# Design review: a minibinder for a Bacteroidota zinc-dependent peptidase

The binder covered a largely hydrophobic surface of this Bacteroidota zinc-dependent peptidase, made up of a helix near the N-terminus, an exposed strand edge and the neighbouring loops. In the 64-residue starting design, the first helix lay against the target's helix and the first strand paired with that edge.

Target sequence: MEILISSAFVQITFGLNQDCLNIFNNIFVMAAPYSYKQSKDVYKGDVNANTGSINLAWPSVKEGFYIDDDALNLAIHEFSHGILLEHINTTSNSPFFDKRRLKEYNVFAQQKLEKVRAGNNVVFRDYAGTNIMELFAVALETFFEKPSDFATHEPDLYKSICYLLNQNPIKEGSPLIYA

Starting binder sequence: RFLTHLFKRADEIVKKADDAIKKSDDDDDDGFEIVAYYINLKKRTLKIIYENKKGKKKEEIYDL

Backbone model:
Amino acid sequence: MEILISSAFVQITFGLNQDCLNIFNNIFVMAAPYSYKQSKDVYKGDVNANTGSINLAWPSVKEGFYIDDDALNLAIHEFSHGILLEHINTTSNSPFFDKRRLKEYNVFAQQKLEKVRAGNNVVFRDYAGTNIMELFAVALETFFEKPSDFATHEPDLYKSICYLLNQNPIKEGSPLIYA
Amino acid sequence: RFLTHLFKRADEIVKKADDAIKKSDDDDDDGFEIVAYYINLKKRTLKIIYENKKGKKKEEIYDL
Repeated sequence: MEILISSAFVQITFGLNQDCLNIFNNIFVMAAPYSYKQSKDVYKGDVNANTGSINLAWPSVKEGFYIDDDALNLAIHEFSHGILLEHINTTSNSPFFDKRRLKEYNVFAQQKLEKVRAGNNVVFRDYAGTNIMELFAVALETFFEKPSDFATHEPDLYKSICYLLNQNPIKEGSPLIYA
Repeated sequence: RFLTHLFKRADEIVKKADDAIKKSDDDDDDGFEIVAYYINLKKRTLKIIYENKKGKKKEEIYDL
């Protein structure tokens, strides 16, 4: 039986060659939503650059022991943040993403962000309009959860993510999740 | 792939620990539940944090 964390990481990185988290090398999974001492905000997941951690609330992740779409979507969401921030902040000669493919993705992603913010959102959940980083996470959730719907409504963005990740779930299926 | 193996090992250990707790809950109403776990990729360690209904905590540490 597949378990949540390995499934989320493998799903995102299956077509990529990089297999290193030097900056975000701490994974913390908690049974309940959490908060920091200095804030009243409650989180279900986040990436903390100060501690180099990818953090997940257990209620959302615990359902992944049952191979639940929502728990897997949360894990994909937070790992996508961690992987993108690792890419941006690394001094490695082997970053996760091809620079040109990431730049092309960002063009379409910015266009989608404007659509979501304007209320012209189809296929993505509304949280994608929060900022460009959250749009990336929601896009990867949607790419793996409902790739046919994604490709139908946002064909250029879908194709750009296929190139970015070197994967095409419509043609290949998910290697480890939603099965 | 190194990270895939590390995460898979951690997931397996947590799953086994969770299964063991669910089977033992019949024996003791002060039973512990997993409330968190922590993977340090550099140290290659997994820490599982348990808590019972009285708020008592315990930890177990595994090498990955």

All structures and binding effects described here were computed, and none is an experimental finding. Each variant was built from the current lead, the best design at that point, and compared with it. Substitutions always refer to the binder.

## 1. Leu3→Glu/Phe7→Gln/Tyr37→Arg

For Leu3→Glu/Phe7→Gln/Tyr37→Arg, the model expected binding to fall sharply, and it could not place the binder reliably. In the starting helix, Leu3 had rested against target Phe9, Asp19, Cys20 and Leu21, and Phe7 against Ile5, Ser6, Phe9, Ile27 and Phe79. On the strand, Tyr37 had covered target Val29. Polar and charged groups probably suited these greasy surfaces poorly, though no single substitution could be blamed.

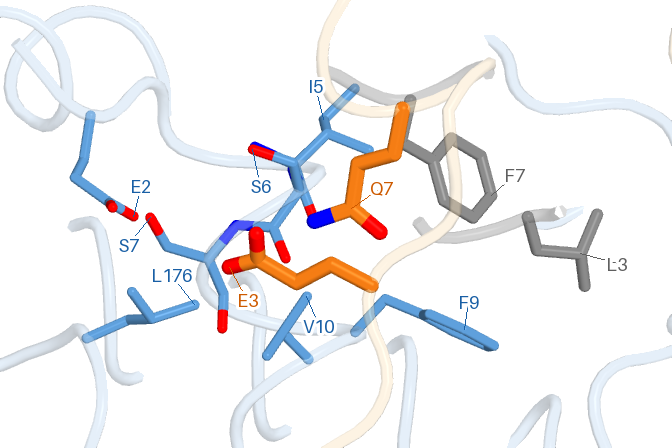
Phe7→Gln and Leu3→Glu, overlaid on the earlier design's pose near target Ile5, Ser6 and Phe9, with old side chains gray, new ones orange and target residues blue. These views use one predicted model apiece and draw its polar contacts as dashes; the description keeps to bonds found in a majority of the models.

## 2. Phe2→Trp

The Phe2→Trp variant looked like a much worse binder than the current lead in the prediction. Phe2, at the start of the helix, had made a backbone hydrogen bond to target Asp19, which Trp2 only grazed. Binder Phe7 also lost contact with target Ile5 and Phe79, suggesting that the larger ring disturbed how the helix sat.

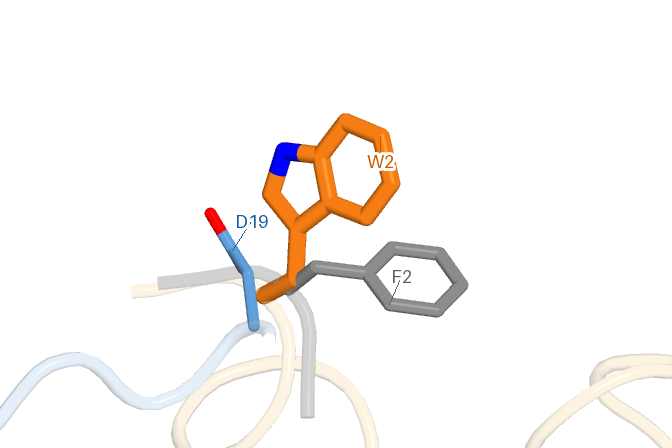
Phe2→Trp beside target Asp19.

## 3. Leu3→Glu/Lys15→Glu/Ile39→Lys

Against the target, the Leu3→Glu/Lys15→Glu/Ile39→Lys variant was predicted to perform far worse than the current lead, with no dependable bound arrangement. Charges replaced Leu3, near target Phe9, and the strand's Ile39, against target Ile27. Helix residue Lys15, which had touched target Phe65, reversed its charge. Burying charge was a plausible cost, but the substitutions were not tested separately.

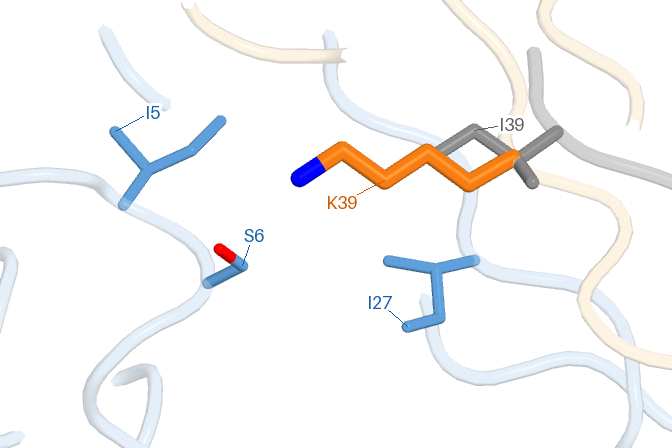
Ile39→Lys near target Ile5, Ser6 and Ile27.

## 4. Val35→Trp

With Val35→Trp in the sequence, predicted affinity was lower. This strand position kept its backbone hydrogen bond to target Ala31, and the indole added contact with Phe28. However, binder Asp11 lost its hydrogen bond to the target's Ile5 backbone, so accommodating the ring may have cost more than it offered. Val35 stayed.

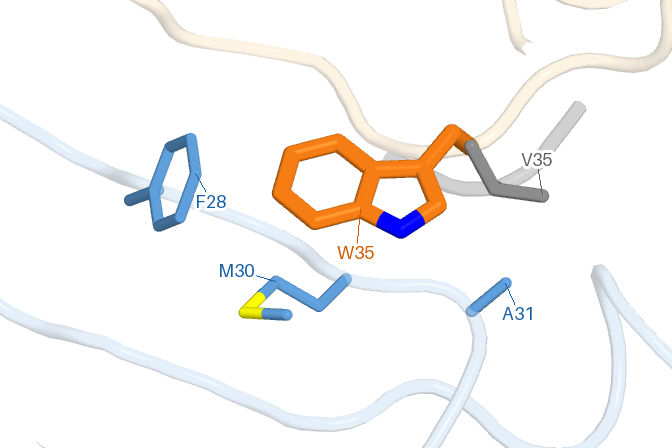
Val35→Trp beside target Phe28, Met30 and Ala31.

## 5. Arg1→Ala

For Arg1→Ala, the model expected binding to fall. The N-terminal arginine had hydrogen-bonded to the backbone of target Thr13 and Leu16, whereas alanine merely brushed Gln18 and Asp19. Losing that long hydrogen-bond donor probably outweighed a new salt bridge between binder Lys15 and target Glu2. Arg1 was retained.

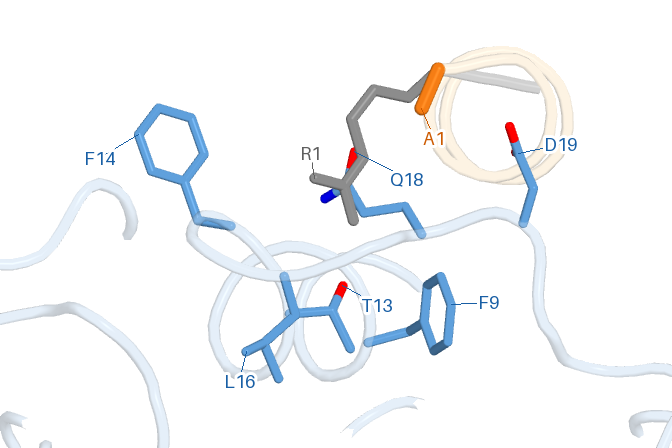
Arg1→Ala near target Thr13, Leu16, Gln18 and Asp19.

## 6. Leu3→Thr

The Leu3→Thr variant looked like a better binder in the model and became the current lead. Threonine gave up leucine's contacts with target Cys20 and Leu21 but stayed against Phe9 and added a hydrogen bond to the Asp19 backbone. Binder Thr4 also began hydrogen-bonding to Asp19. A small hydroxyl-bearing side chain apparently helped secure the start of the helix to this target loop.

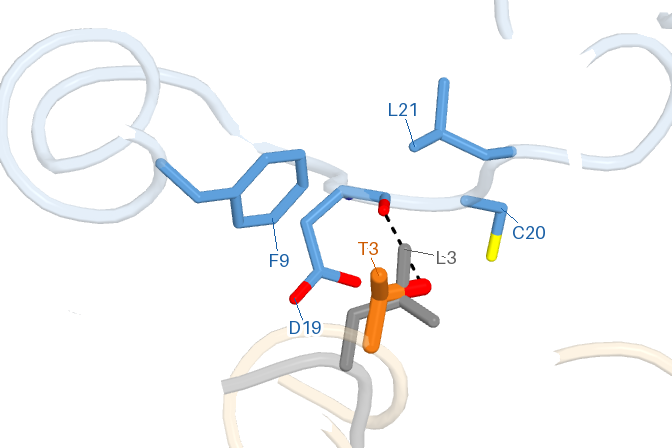
Leu3→Thr among target Phe9, Asp19, Cys20 and Leu21.

## 7. Ala36→Met

Against the target, the Ala36→Met variant was predicted to outperform the current lead, and it was carried forward. On the binder's strand, alanine had reached only target Met30, while methionine also lay against Phe28. Fuller coverage of this hydrophobic face may have helped, even though binder Asn40 lost its hydrogen bond to target Asn26.

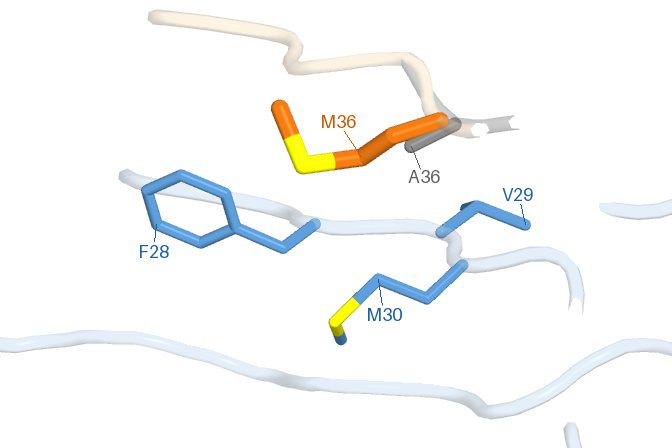
Ala36→Met beside target Phe28, Val29 and Met30.

## 8. Asp11→Ala

Once Asp11→Ala was introduced, computed affinity dropped. From the middle of the helix, Asp11 had hydrogen-bonded to the backbone of target Ile5 and Ser6 and to the Ser6 side chain. Alanine touched only Glu2, and binder Thr4 lost its bonds to target Asp19. The carboxylate had probably capped the start of the target's helix, where backbone NH groups need acceptors. Asp11 stayed.

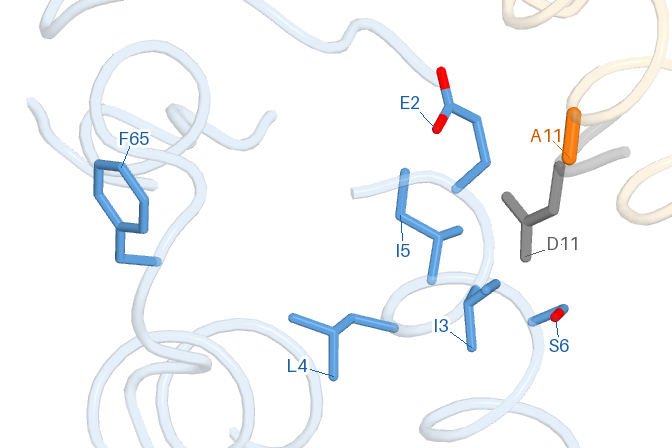
Asp11→Ala near target Glu2, Ile5 and Ser6.

## 9. Asp18→Ser

For Asp18→Ser, the model expected binding to hold about steady. Asp18, further along the helix, had only skimmed target Val61 and Gly64. Serine formed a hydrogen bond to the Phe65 backbone, but such a peripheral bond may have been worth little in competition with water. The lead did not change.

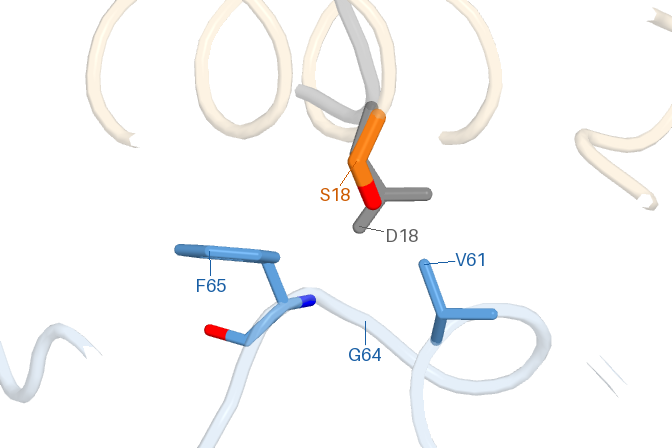
Asp18→Ser near target Val61, Gly64 and Phe65.

## 10. Phe7→Ile/Asp11→Glu/Tyr38→His

The Phe7→Ile/Asp11→Glu/Tyr38→His variant was modelled as a better binder and took over as the current lead. Ile7 kept hydrophobic bulk against target Ile5, Ser6, Phe9 and Ile27, though it no longer reached Leu21 or Phe79. Glu11 preserved the hydrogen bonds to target Ile5 and Ser6 and traded contact with Ile3 for Leu4. On the strand, His38 matched tyrosine's hydrogen bond to target Asn26 and its contact with Phe28. These similar contacts did not explain the gain, which could be credited only to the combination.

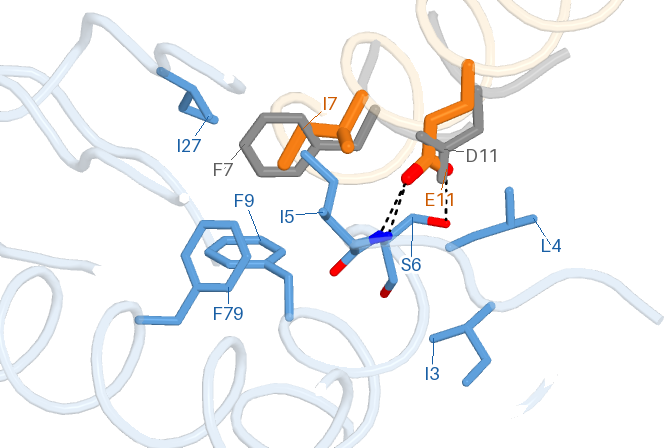
Phe7→Ile and Asp11→Glu near target Leu4, Ile5, Ser6, Phe9 and Ile27.

## 11. Lys8→Arg

The Lys8→Arg variant performed on par with the current lead in the prediction and was not adopted. At this helix position, both side chains made only glancing contact with target Ser6 and Val10. One positive group presumably served as well as the other.

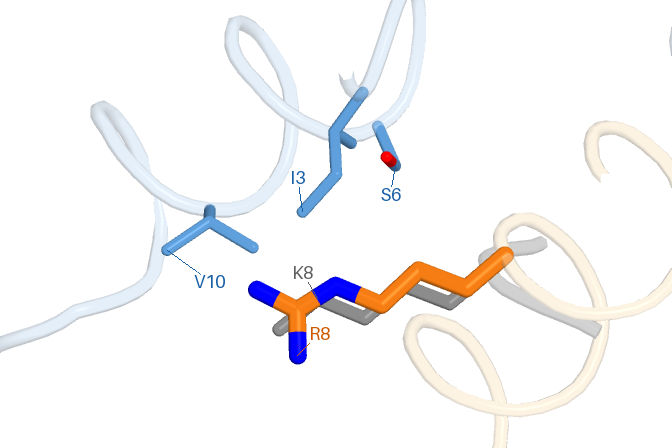
Lys8→Arg near target Ser6 and Val10.

## 12. Met36→Ile

With Met36→Ile in place, predicted affinity was essentially unchanged. Isoleucine kept contact with target Met30 but lost Phe28. This suggested that the earlier gain over alanine owed more to hydrophobic bulk, or to a residue better suited to a strand, than to reaching Phe28. Met36 remained.

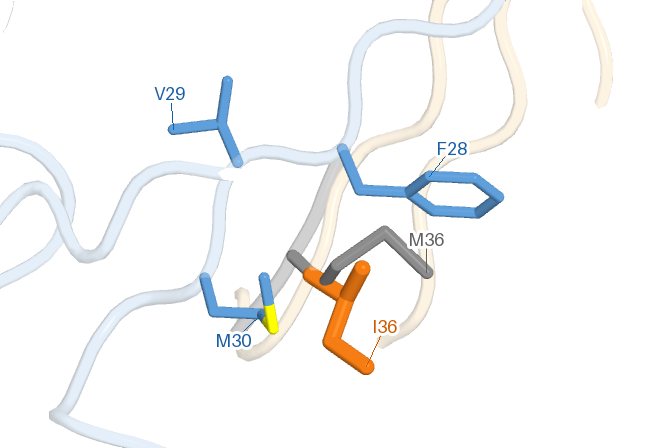
Met36→Ile beside target Phe28 and Met30.

## 13. Lys22→Arg

For Lys22→Arg, the model expected little change in binding. Lys22, late in the helix, had sat just at the fringe of target Lys62, Glu63 and Gly64. Arginine hydrogen-bonded to the Lys62 backbone and leaned on Glu63, but these contacts were perhaps too exposed to matter. Lys22 was kept.

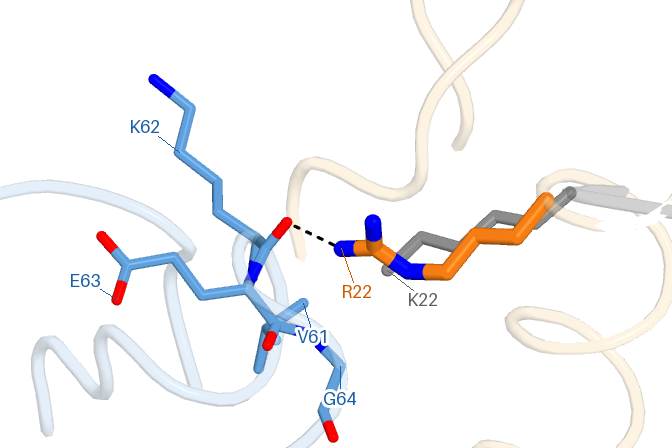
Lys22→Arg near target Lys62, Glu63 and Gly64.

## 14. Tyr37→Trp

In the model, the Tyr37→Trp variant looked neither better nor worse than the current lead. Tryptophan retained the backbone pairing with target Val29 and the contacts with Val29 and Val61, and it also reached Ile5. Meanwhile, binder Lys15 lost its close packing against target Glu2. Either aromatic ring seemed adequate, and Tyr37 stayed.

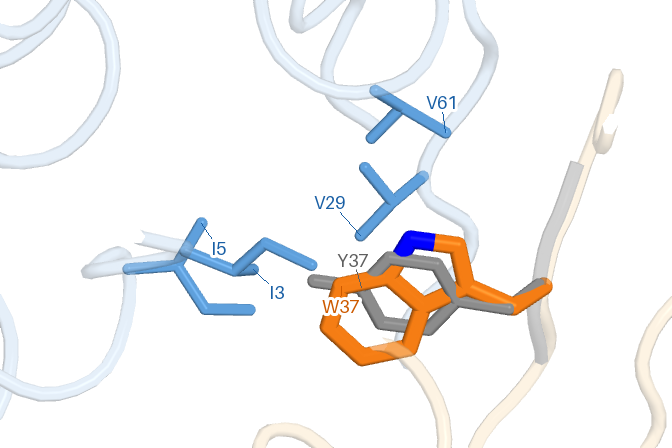
Tyr37→Trp among target Ile5, Val29 and Val61.

## 15. Val35→Ile

Against the target, the Val35→Ile variant was expected to perform about as well as the current lead, and it was not kept. Both residues engaged target Ala31 through the backbone, which probably made an extra methylene unimportant. Contacts between binder Thr4 and target Val10, and the salt bridge from binder Lys15 to target Glu2, disappeared without evident cost.

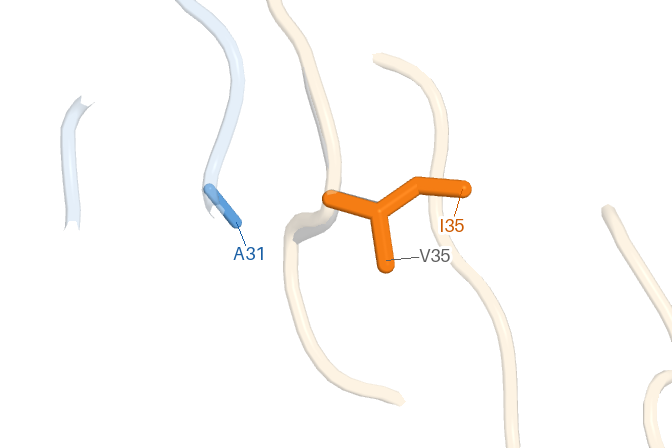
Val35→Ile beside target Ala31.

## The final design and what the target wants

The best design overall was variant 10, carrying Leu3→Thr/Phe7→Ile/Asp11→Glu/Ala36→Met/Tyr38→His. It was predicted to bind far better than the starting design, and its interface was modelled with confidence.

Final binder sequence: RFTTHLIKRAEEIVKKADDAIKKSDDDDDDGFEIVMYHINLKKRTLKIIYENKKGKKKEEIYDL

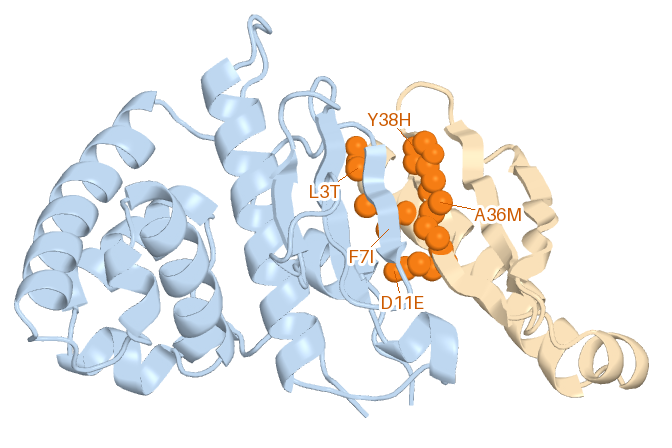
The final complex, with the target pale blue, the binder pale orange and side chains that differ from the start shown as orange spheres.

Along the binder's helix, the predictions favored a hydrophobic residue at position 7, facing target Ile5, Phe9 and Ile27, with polar anchors on either side. Threonines at positions 3 and 4 held target Asp19, and an acidic residue at position 11 met Ile5 and Ser6. Arg1 was preferred to alanine, although its starting hydrogen bonds were not evident in the final interface.

Along the strand, the favored designs kept backbone pairing from binder positions 35, 37, 39 and 41 to target Ala31, Val29, Ile27 and Asn25. Val or Ile suited position 35, Met or Ile position 36, and Tyr or Trp position 37, while a hydrogen-bonding ring at position 38 faced target Asn26 and Phe28.

The predictions argued against tryptophan at positions 2 and 35, against removing the acid at position 11, and against putting several charged or polar groups onto the hydrophobic patch together. The peripheral substitutions at positions 8, 18 and 22 made little predicted difference, even where they added a hydrogen bond.